# Mutating a nanobody against a NUDIX domain protein

The target is a NUDIX domain-containing protein from Fundidesulfovibrio.

Target sequence: METHRKHQSPETEMVEVVDHDGNLLAVIPASEAHRQSLPHRAALTLLFDKLGRLALTRRPQTEALYPGRWELPARGHILPGEAASDAARRLAEGRFPQGLGPLTPQSALKAGEDTAFEALKVFRCTLHSDGDDEELLLVSREELSVLSDDHRELFAPWVVYALKEGVLFPEKTREEGRGEG

Starting nanobody, numbered sequentially along the chain: QVQLQESGGGTVQPGGSLKLSCSAAPEIPIILHVMGWFRQAPGQEREFVAGIDLIGRTTYYADSVKGRFTISRDNAMNAVYLQMNSVKAEDTAVYYCAALRASDGTIRPEDAHYWGQGTQVTVSS

Co-folded model of the target and the binder:
């Protein structure tokens, strides 16, 4: 099940299937990895404005799954041989060709049913938007938490999952995201 | 065709209080918008008065009204309010409710996606 939208989502993309430790096992078409529920490498780039609000984009009303719901715009496969950071930049630039700051690694999510068996490497960067995009929603951690609890139907389900897993907003730490569970 | 509708305007004496309400049409769920109040006195440009985030936790005020006015919202009723206390002659204006686009923390009339029709507040002794 595809839980996010990309400008292009060819099922013929090759992906790297991995074991639970992240070691490469095979390179196969994405359609086959999805059909067999095989863990495979993906990236997610979280986009924040200068106030630290997370950017969500609205799925087109013409989508078969979750039309009109708010989703994370920069999620997709890491292509064979592609560094995770390069994939994250490519995916973010696919939605926002301009206005992106430097990427920083943030976290990871293990493959499972809630990630459509994508093993996600999570990055963040700053988005400098002029605010004229009607399909852009900027939310604080608290806003998203309250809205997703009270109005879950507004969001693609995996946005709610990612929020609950604590990977959307960085925790304040004395070290760069290391050592917490 | 009315998207936002203000009410509660009227005449009030200096030092008095007044509460304005803004109701949004059901097709405009205010929960997806930063909401704001603006005002326009005769011969002047429309100016920011107060704003409130999507869930009512963060509020913003023009310096001229800070401490006297309170903005609040009721997302279940699809409504936003402006409590005006200790009013002054300079508060005389038409007050407009607005649903705002995503902003960078500076709230200006050009940030409004939807406007109400306005309600007159007159402060006179």
């Amino acid at each position: 099940m595809e839980t996010h939208r990309k400008h292009q989502s060819p099922e013929t993309e090759m992906v790297e299937v991995v074991d639970h430790d992240g070691n490469l096992l095979a390179v196969i078409p994405a359609s086959e990895a999805h059909r067999q529920s095989l863990p495979h490498r993906a990236a997610l780039t979280l986009l924040f404005d200068k106030l630290g609000r997370l950017a969500l984009t609205r799925r087109p009303q013409t989508e078969a799954l979750y039309p009109g719901r708010w989703e994370l715009p920069a999620r997709g496969h890491i292509l064979p041989g592609e560094a995770a950071s390069d994939a994250a930049r490519r995916l973010a630039e696919g939605r926002f060709p301009q206005g992106l700051g430097p990427l920083t690694p943030q976290s990871a999510l293990k493959a499972g049913e809630d990630t459509a068996f994508e093993a996600l490497k999570v990055f963040r960067c700053t988005l400098h938007s002029d605010g004229d995009d009607e399909e852009l929603l900027l939310v604080s951690r608290e806003e998203l938490s309250v809205l997703s609890d009270d109005h879950r139907e507004l969001f693609a389900p995996w946005v709610v999952y990612a929020l609950k897993e604590g990977v959307l907003f960085p925790e304040k730490t004395r070290e760069e995201g290391r050592g917490e569970g | 065709q009315v998207q936002l509708q203000e009410s509660g305007g009227g005449t009030v004496q200096p030092g008095g209080s007044l509460k304005l309400s803004c109701s949004a049409a059901p097709e405009i769920p205010i929960i997806l918008h930063v909401m704001g109040w603006f005002r326009q006195a005769p011969g002047q440009e429309r100016e920011f008065v107060a704003g409130i985030d999507l869930i009512g936790r963060t509020t913003y005020y023009a310096d001229s009204v800070k401490g006297r006015f309170t903005i609040s919202r009721d997302n279940a009723m699809n409504a936003v309010y402006l409590q005006m206390n200790s009013v002054k002659a300079e508060d005389t204006a038409v007050y407009y409710c607005a649903a705002l686009r995503a902003s960078d923390g500076t709230i200006r009339p050009e940030d409004a996606h939807y406007w109400g029709q306005g309600t007159q507040v007159t402060v006179s002794s």

All structures and outcomes here are computed predictions, not measurements.

## 1. I31R

Problem: Is the binder mutation I31R bad news for binding?

Solution: Yes, predicted binding is far weaker. In CDR1, I31 rests against target L147, H151 and L154, whereas the arginine variant has no reliable pose. This largely hydrophobic patch probably resists burying a charge.

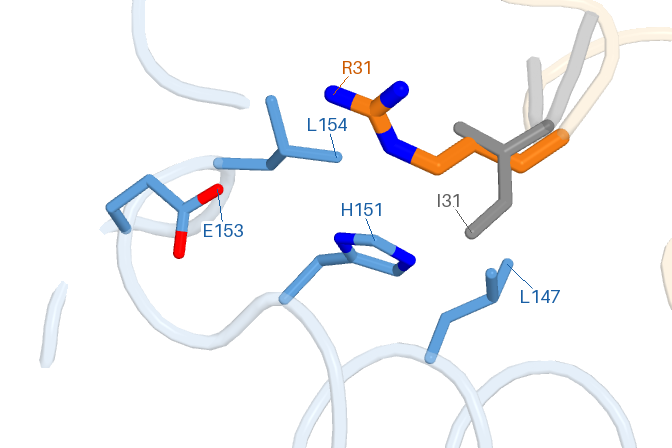
I31R beside target L147, H151, E153 and L154, with the old side chain gray, the new one orange and target residues blue. Here and below, any dashes link polar atoms that lie close in one sampled model; some don't hold up in repeat predictions, and the text doesn't count them.

## 2. S103N

Problem: Does S103N affect how the nanobody binds?

Solution: It doesn't appear to: the prediction is about level, so the starting design remains the incumbent. In CDR3, S103 has a backbone hydrogen bond with target R53, which asparagine only grazes. Binder R57 also stops packing against target E142.

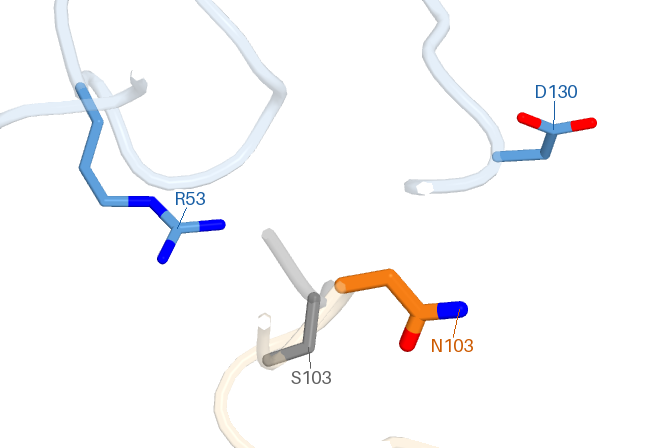
S103N with target R53 and D130.

## 3. I31L/I55G/R57E

Problem: Does I31L/I55G/R57E undermine what the incumbent does well?

Solution: Yes, modelled binding falls sharply, and no credible pose emerges. Leucine reshapes the contact at 31, and glycine removes the CDR2 side chain lying against target E142, E143, V146 and L147. Glutamate puts a like charge where R57 forms a salt bridge with target E142. Any of these could contribute.

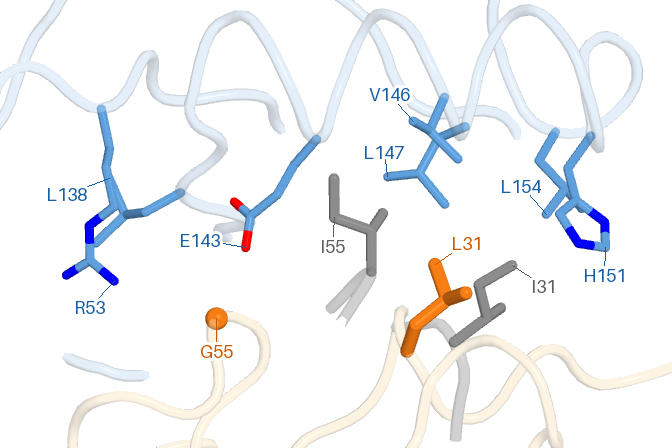
I31L and I55G with target E143, V146, L147, H151 and L154.

## 4. L32G

Problem: Is L32G bad news for the interface?

Solution: Yes, binding is predicted to weaken. CDR1's L32 leans on target L137, which glycine hardly reaches. The pose shifts, costing binder L54 its backbone hydrogen bond and packing with target E143. A side chain at 32 may help position the neighbouring loop.

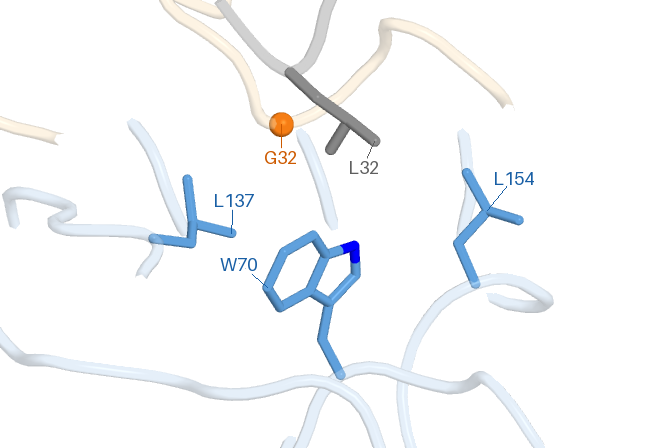
L32G near target W70, L137 and L154.

## 5. R57H/S103E/G105Y

Problem: Does R57H/S103E/G105Y make a difference to binding?

Solution: It seems to: computed binding weakens. Histidine trades the salt bridge to target E142 for a hydrogen bond, a plausible cost. In CDR3, E103 keeps the backbone bond to target R53 without adding a salt bridge, and Y105 finds no lasting partner.

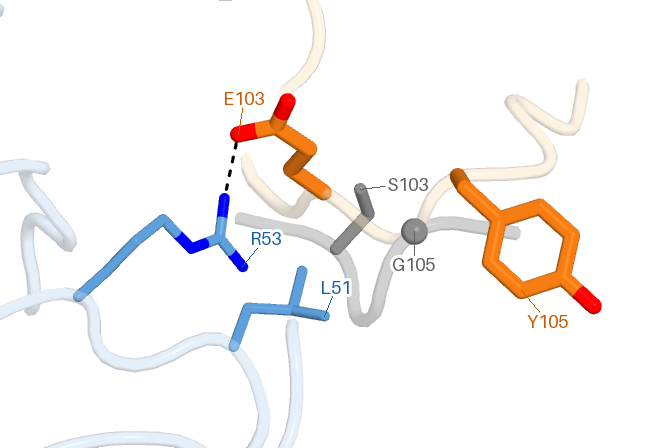
S103E and G105Y with target L51 and R53.

## 6. D53N/R57N/R101E

Problem: Does D53N/R57N/R101E erode the incumbent's hold?

Solution: Yes, predicted binding declines. Binder N53 replaces a like-charge contact with target E143 by a hydrogen bond, but N57 gives up the salt bridge to target E142. In CDR3, E101 makes no stable contact and H113 lets go of target E134. The losses apparently outweigh the relief.

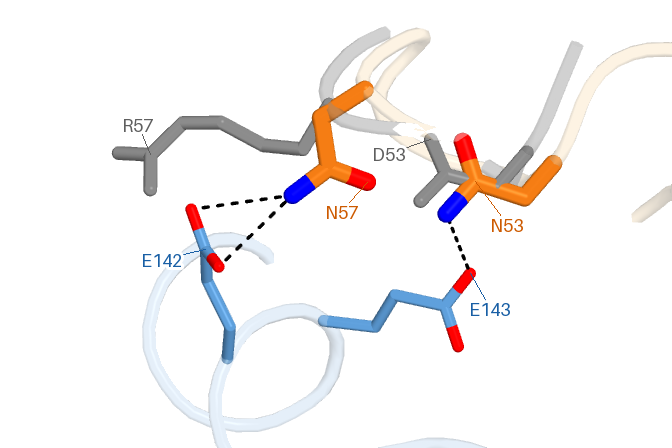
D53N and R57N with target E142 and E143.

## 7. L32F/D53Y/L54F

Problem: Is L32F/D53Y/L54F bad news for the binder?

Solution: Yes, the prediction is far worse, with no dependable pose. The original residues already touch the target, L32 at L137 and both D53 and L54 at E143. Three aromatic rings may be more than that space can hold.

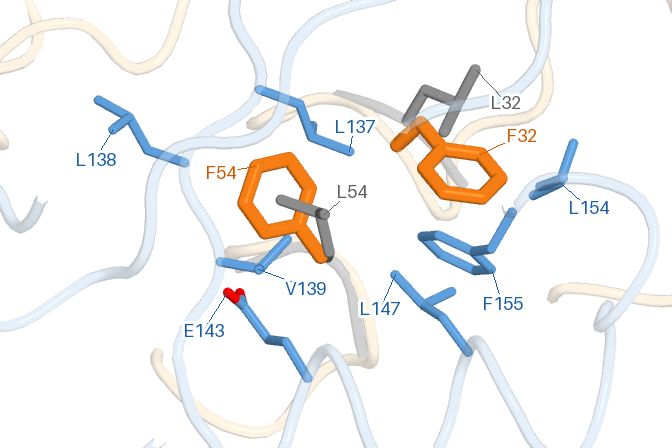
L54F and L32F laid onto the earlier design's pose, near target L137, L138, E143 and L147.

## 8. L32T

Problem: Does L32T affect binding to the target?

Solution: It seems to: predicted binding improves, and this variant becomes the incumbent. Threonine is smaller and more polar than leucine yet, unlike glycine, still packs against target L137. The contacts don't explain the gain, since binder R57 loses packing with target E142, and binder H113 its hydrogen bond to target E134.

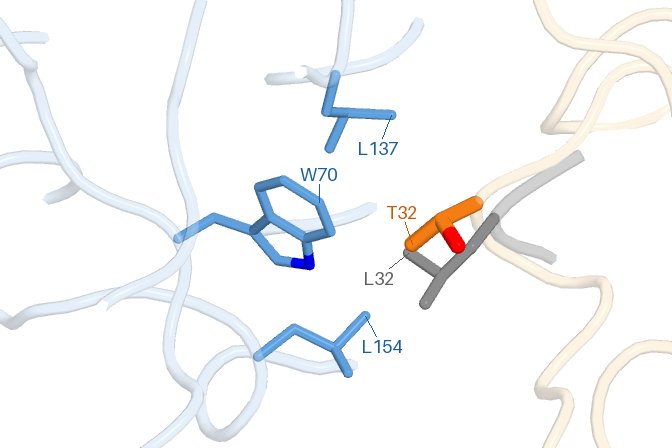
L32T near target W70, L137 and L154.

## 9. T58I/G105L/H113R

Problem: Does T58I/G105L/H113R undermine the incumbent?

Solution: No, it is predicted to build on it, and all three mutations carry forward. In CDR3, L105 now lies against target L51 and R53, and R113 against target E134, where neither predecessor holds a contact. Binder position 58 stays out of the interface, so the longer CDR3 side chains are the likelier contributors.

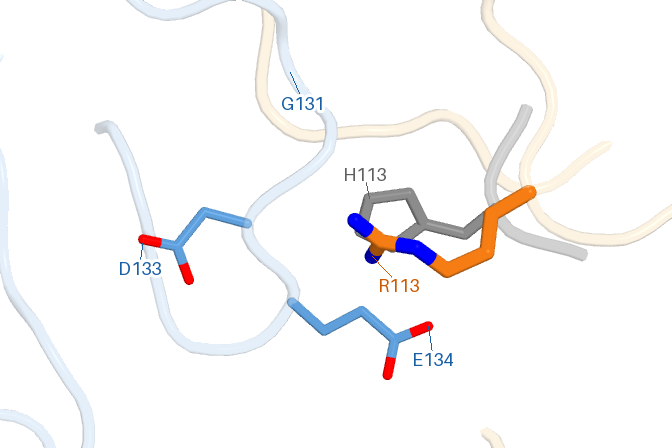
H113R with target G131, D133 and E134.

## 10. D53N/R101H/A102T

Problem: Is D53N/R101H/A102T bad news for binding?

Solution: Yes, expected binding drops. Binder N53 again hydrogen-bonds to target E143, while T102 only brushes the surface. Binder H101 bonds to the backbone of target G131 and D133 but forfeits arginine's salt bridge to target D132. This acidic loop may prefer a positive partner.

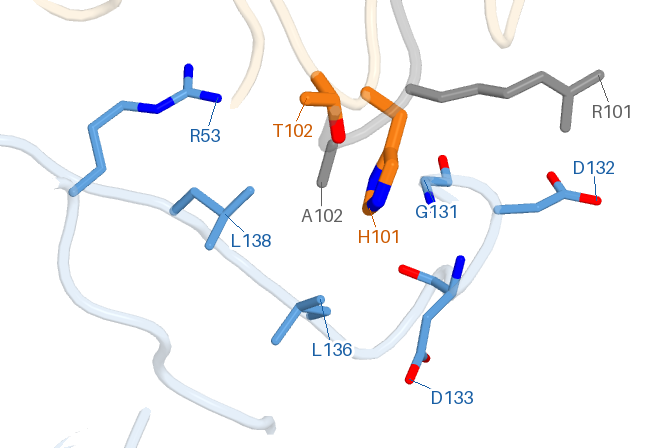
R101H and A102T with target R53, G131, D132, D133 and L136.

## 11. T32S/L54F/L105E

Problem: Does T32S/L54F/L105E change how well the nanobody binds?

Solution: It seems to: predicted binding is far weaker, with no trustworthy pose. Serine trims the side chain touching target L137, phenylalanine adds bulk by target E143 and L147, and glutamate replaces the leucine covering target L51 and R53. Their effects cannot be separated.

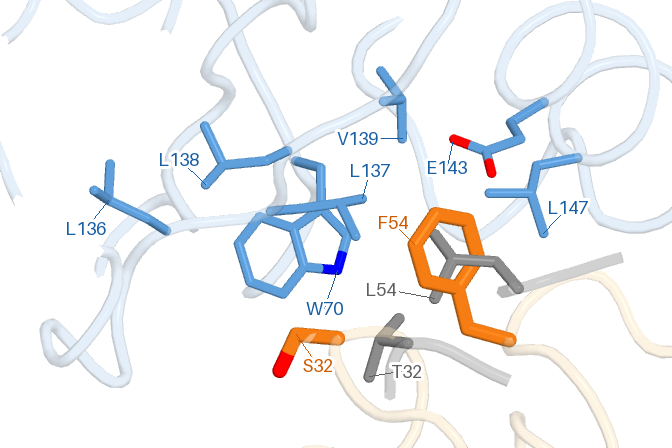
L54F and T32S with target W70, L137, E143 and L147.

## 12. L54R/S103N/D104S

Problem: Does L54R/S103N/D104S undercut the incumbent's strengths?

Solution: No, predicted binding improves greatly, making this the incumbent. Where leucine packs against target E143, R54 forms a salt bridge, and it also hydrogen-bonds to the backbone of target L138, despite the positive target R53 nearby. Binder N103 keeps the backbone bond to target R53 and adds bonds to the backbone of target G131, L136 and L138, a role that suits an amide. Binder S104 has no regular partner.

The pose shifts: binder P26 and P29 reach target R58, P29 also meets target W70, and binder I31 leaves target H151 and L154. Since S103N alone is neutral in variant 2, its new bonds probably depend on the changed surroundings.

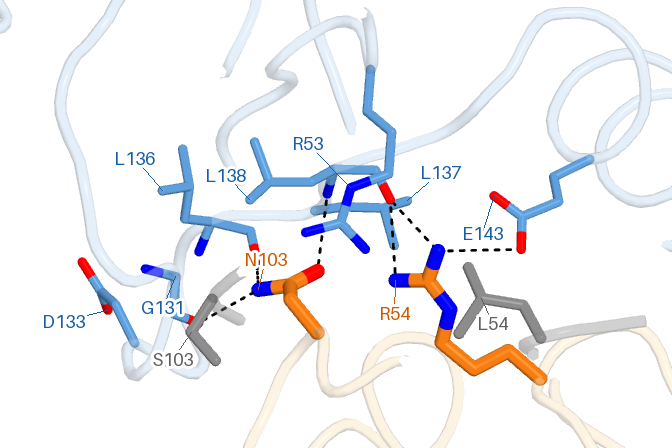
L54R and S103N with target R53, G131, L136, L138 and E143.

## 13. R54M

Problem: Is R54M bad news for the interface?

Solution: Yes, modelled binding is far weaker. Methionine touches target L137 and E143 but supplies neither the salt bridge nor the bond to target L138. The pose moves, detaching binder P26 and P29 from target R58 and returning binder I31 to target H151 and L154. Arginine's polar tip appears to anchor the incumbent's orientation.

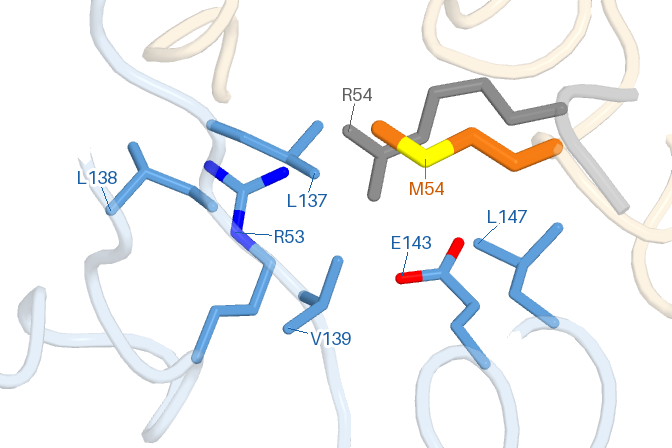
R54M with target R53, L137, L138 and E143.

## 14. P26G/N103E/R113G

Problem: Does P26G/N103E/R113G have any effect on binding?

Solution: It seems to: predicted binding falls steeply, and no convincing pose remains. Glycine may loosen CDR1 where P26 bonds to target R58, and R113G removes a salt bridge to target D132. Unlike asparagine, a charged glutamate side chain cannot donate hydrogen bonds to the target's backbone. No single cause is isolated.

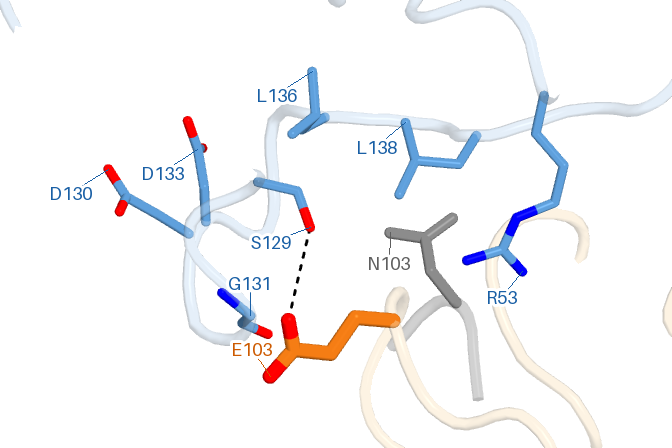
N103E with target R53, G131, L136 and L138.

## 15. I31H/I55V/R57Y

Problem: Does I31H/I55V/R57Y undermine the incumbent's fit?

Solution: Yes, the prediction is far worse. Binder I31 nestles against target W70, L137 and L147; histidine hydrogen-bonds to W70 and exchanges L147 for L154. Binder V55 keeps isoleucine's partners, while Y57 loses target V146. Binder P26 and P29 also release target R58, perhaps because the polar ring reseats CDR1.

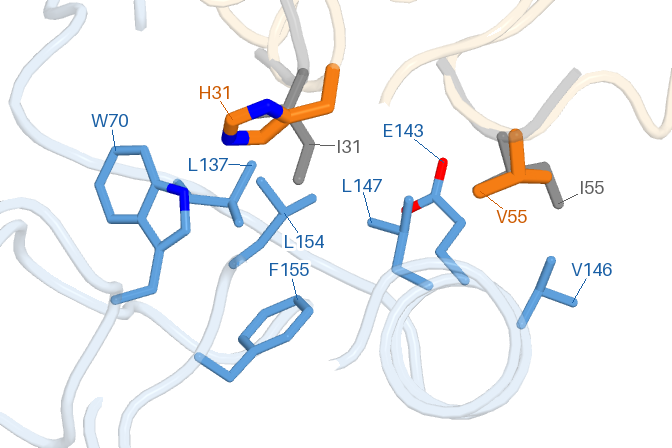
I31H and I55V with target W70, L137, V146, L147 and L154.

## 16. I31V

Problem: Is I31V bad news for the binder?

Solution: Yes, computed binding weakens. Valine, one carbon shorter, sits on target H151 and L154 instead of W70, L137 and L147. Binder R57 regains its salt bridge to target E142, but the binder's P26 and P29 lose their hold around target R58 and W70. Isoleucine's reach seems to help keep CDR1 in place.

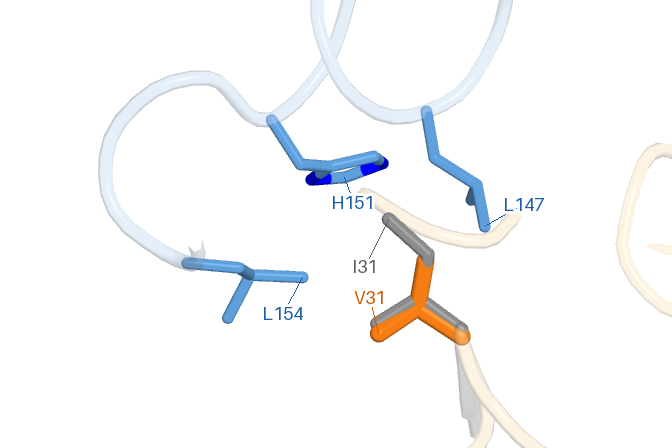
I31V with target L147, H151 and L154, the old binder laid onto the new pose.

## 17. T32L/H33R/R113K

Problem: Does T32L/H33R/R113K alter binding?

Solution: It seems to: binding is predicted to weaken. Binder L32 adds target L147 to its partners. Binder R33 and K113 both form salt bridges with target E134, but the bridge to target D132 goes, as do the CDR1 proline contacts with target R58 and W70. The new contacts apparently fail to repay those displaced.

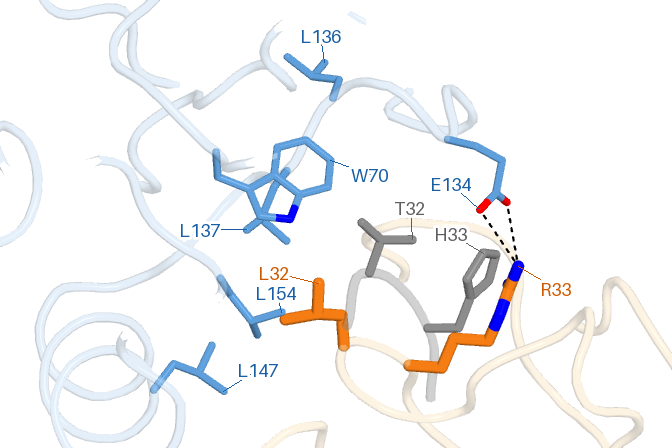
T32L and H33R with target W70, E134, L137 and L147.

## 18. R54F

Problem: Does R54F undermine what the incumbent does well?

Solution: Yes, predicted binding is far poorer, and the binder cannot be placed reliably. Phenylalanine cannot reproduce arginine's bonds to target E143 and L138. Together with R54M, this suggests that hydrophobic bulk is no substitute for charge and hydrogen bonding here.

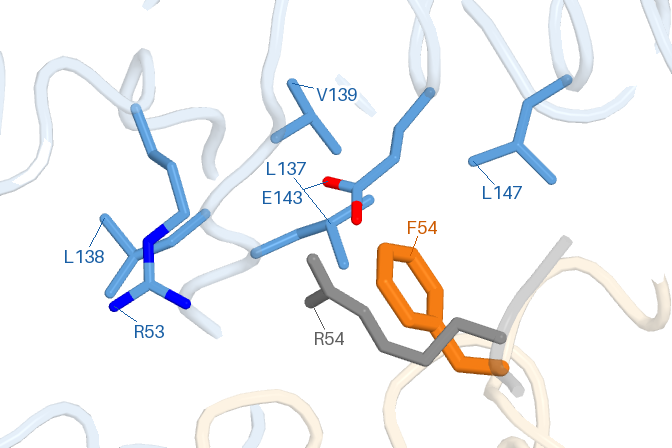
R54F with target R53, L137, L138 and E143.

## What the predictions favor

The best design is variant 12, which carries L32T/L54R/T58I/S103N/D104S/G105L/H113R. Its interface is modelled with confidence, and it is predicted to bind far better than the starting nanobody.

Final sequence: QVQLQESGGGTVQPGGSLKLSCSAAPEIPIITHVMGWFRQAPGQEREFVAGIDRIGRITYYADSVKGRFTISRDNAMNAVYLQMNSVKAEDTAVYYCAALRANSLTIRPEDARYWGQGTQVTVSS

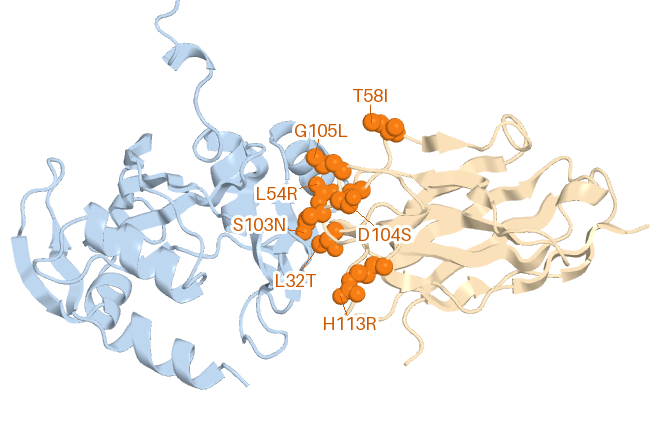
The final complex, with the target pale blue, the binder pale orange and side chains that differ from the start as orange spheres.

The predictions most clearly favor arginine at binder position 54, linking target E143 and the L138 backbone. Alongside it, asparagine at 103 bonds to the target's backbone, though it brings no gain alone in the starting design.

On the target's hydrophobic surface, they favor isoleucine at binder position 31 and a compact threonine at 32, both against target W70 and L137, while binder I55 covers target V146 and L147. At the edges, binder P26 and P29 meet target R58, binder L105 meets target R53, and binder R101 and R113 face the acidic target D132, although their individual contributions are untested.

The predictions argue against charging or shortening position 31, glycine at 32, and hydrophobic replacements for R54. New contacts are also a poor trade when they come with the loss of the CDR1 proline contacts at target R58 and W70.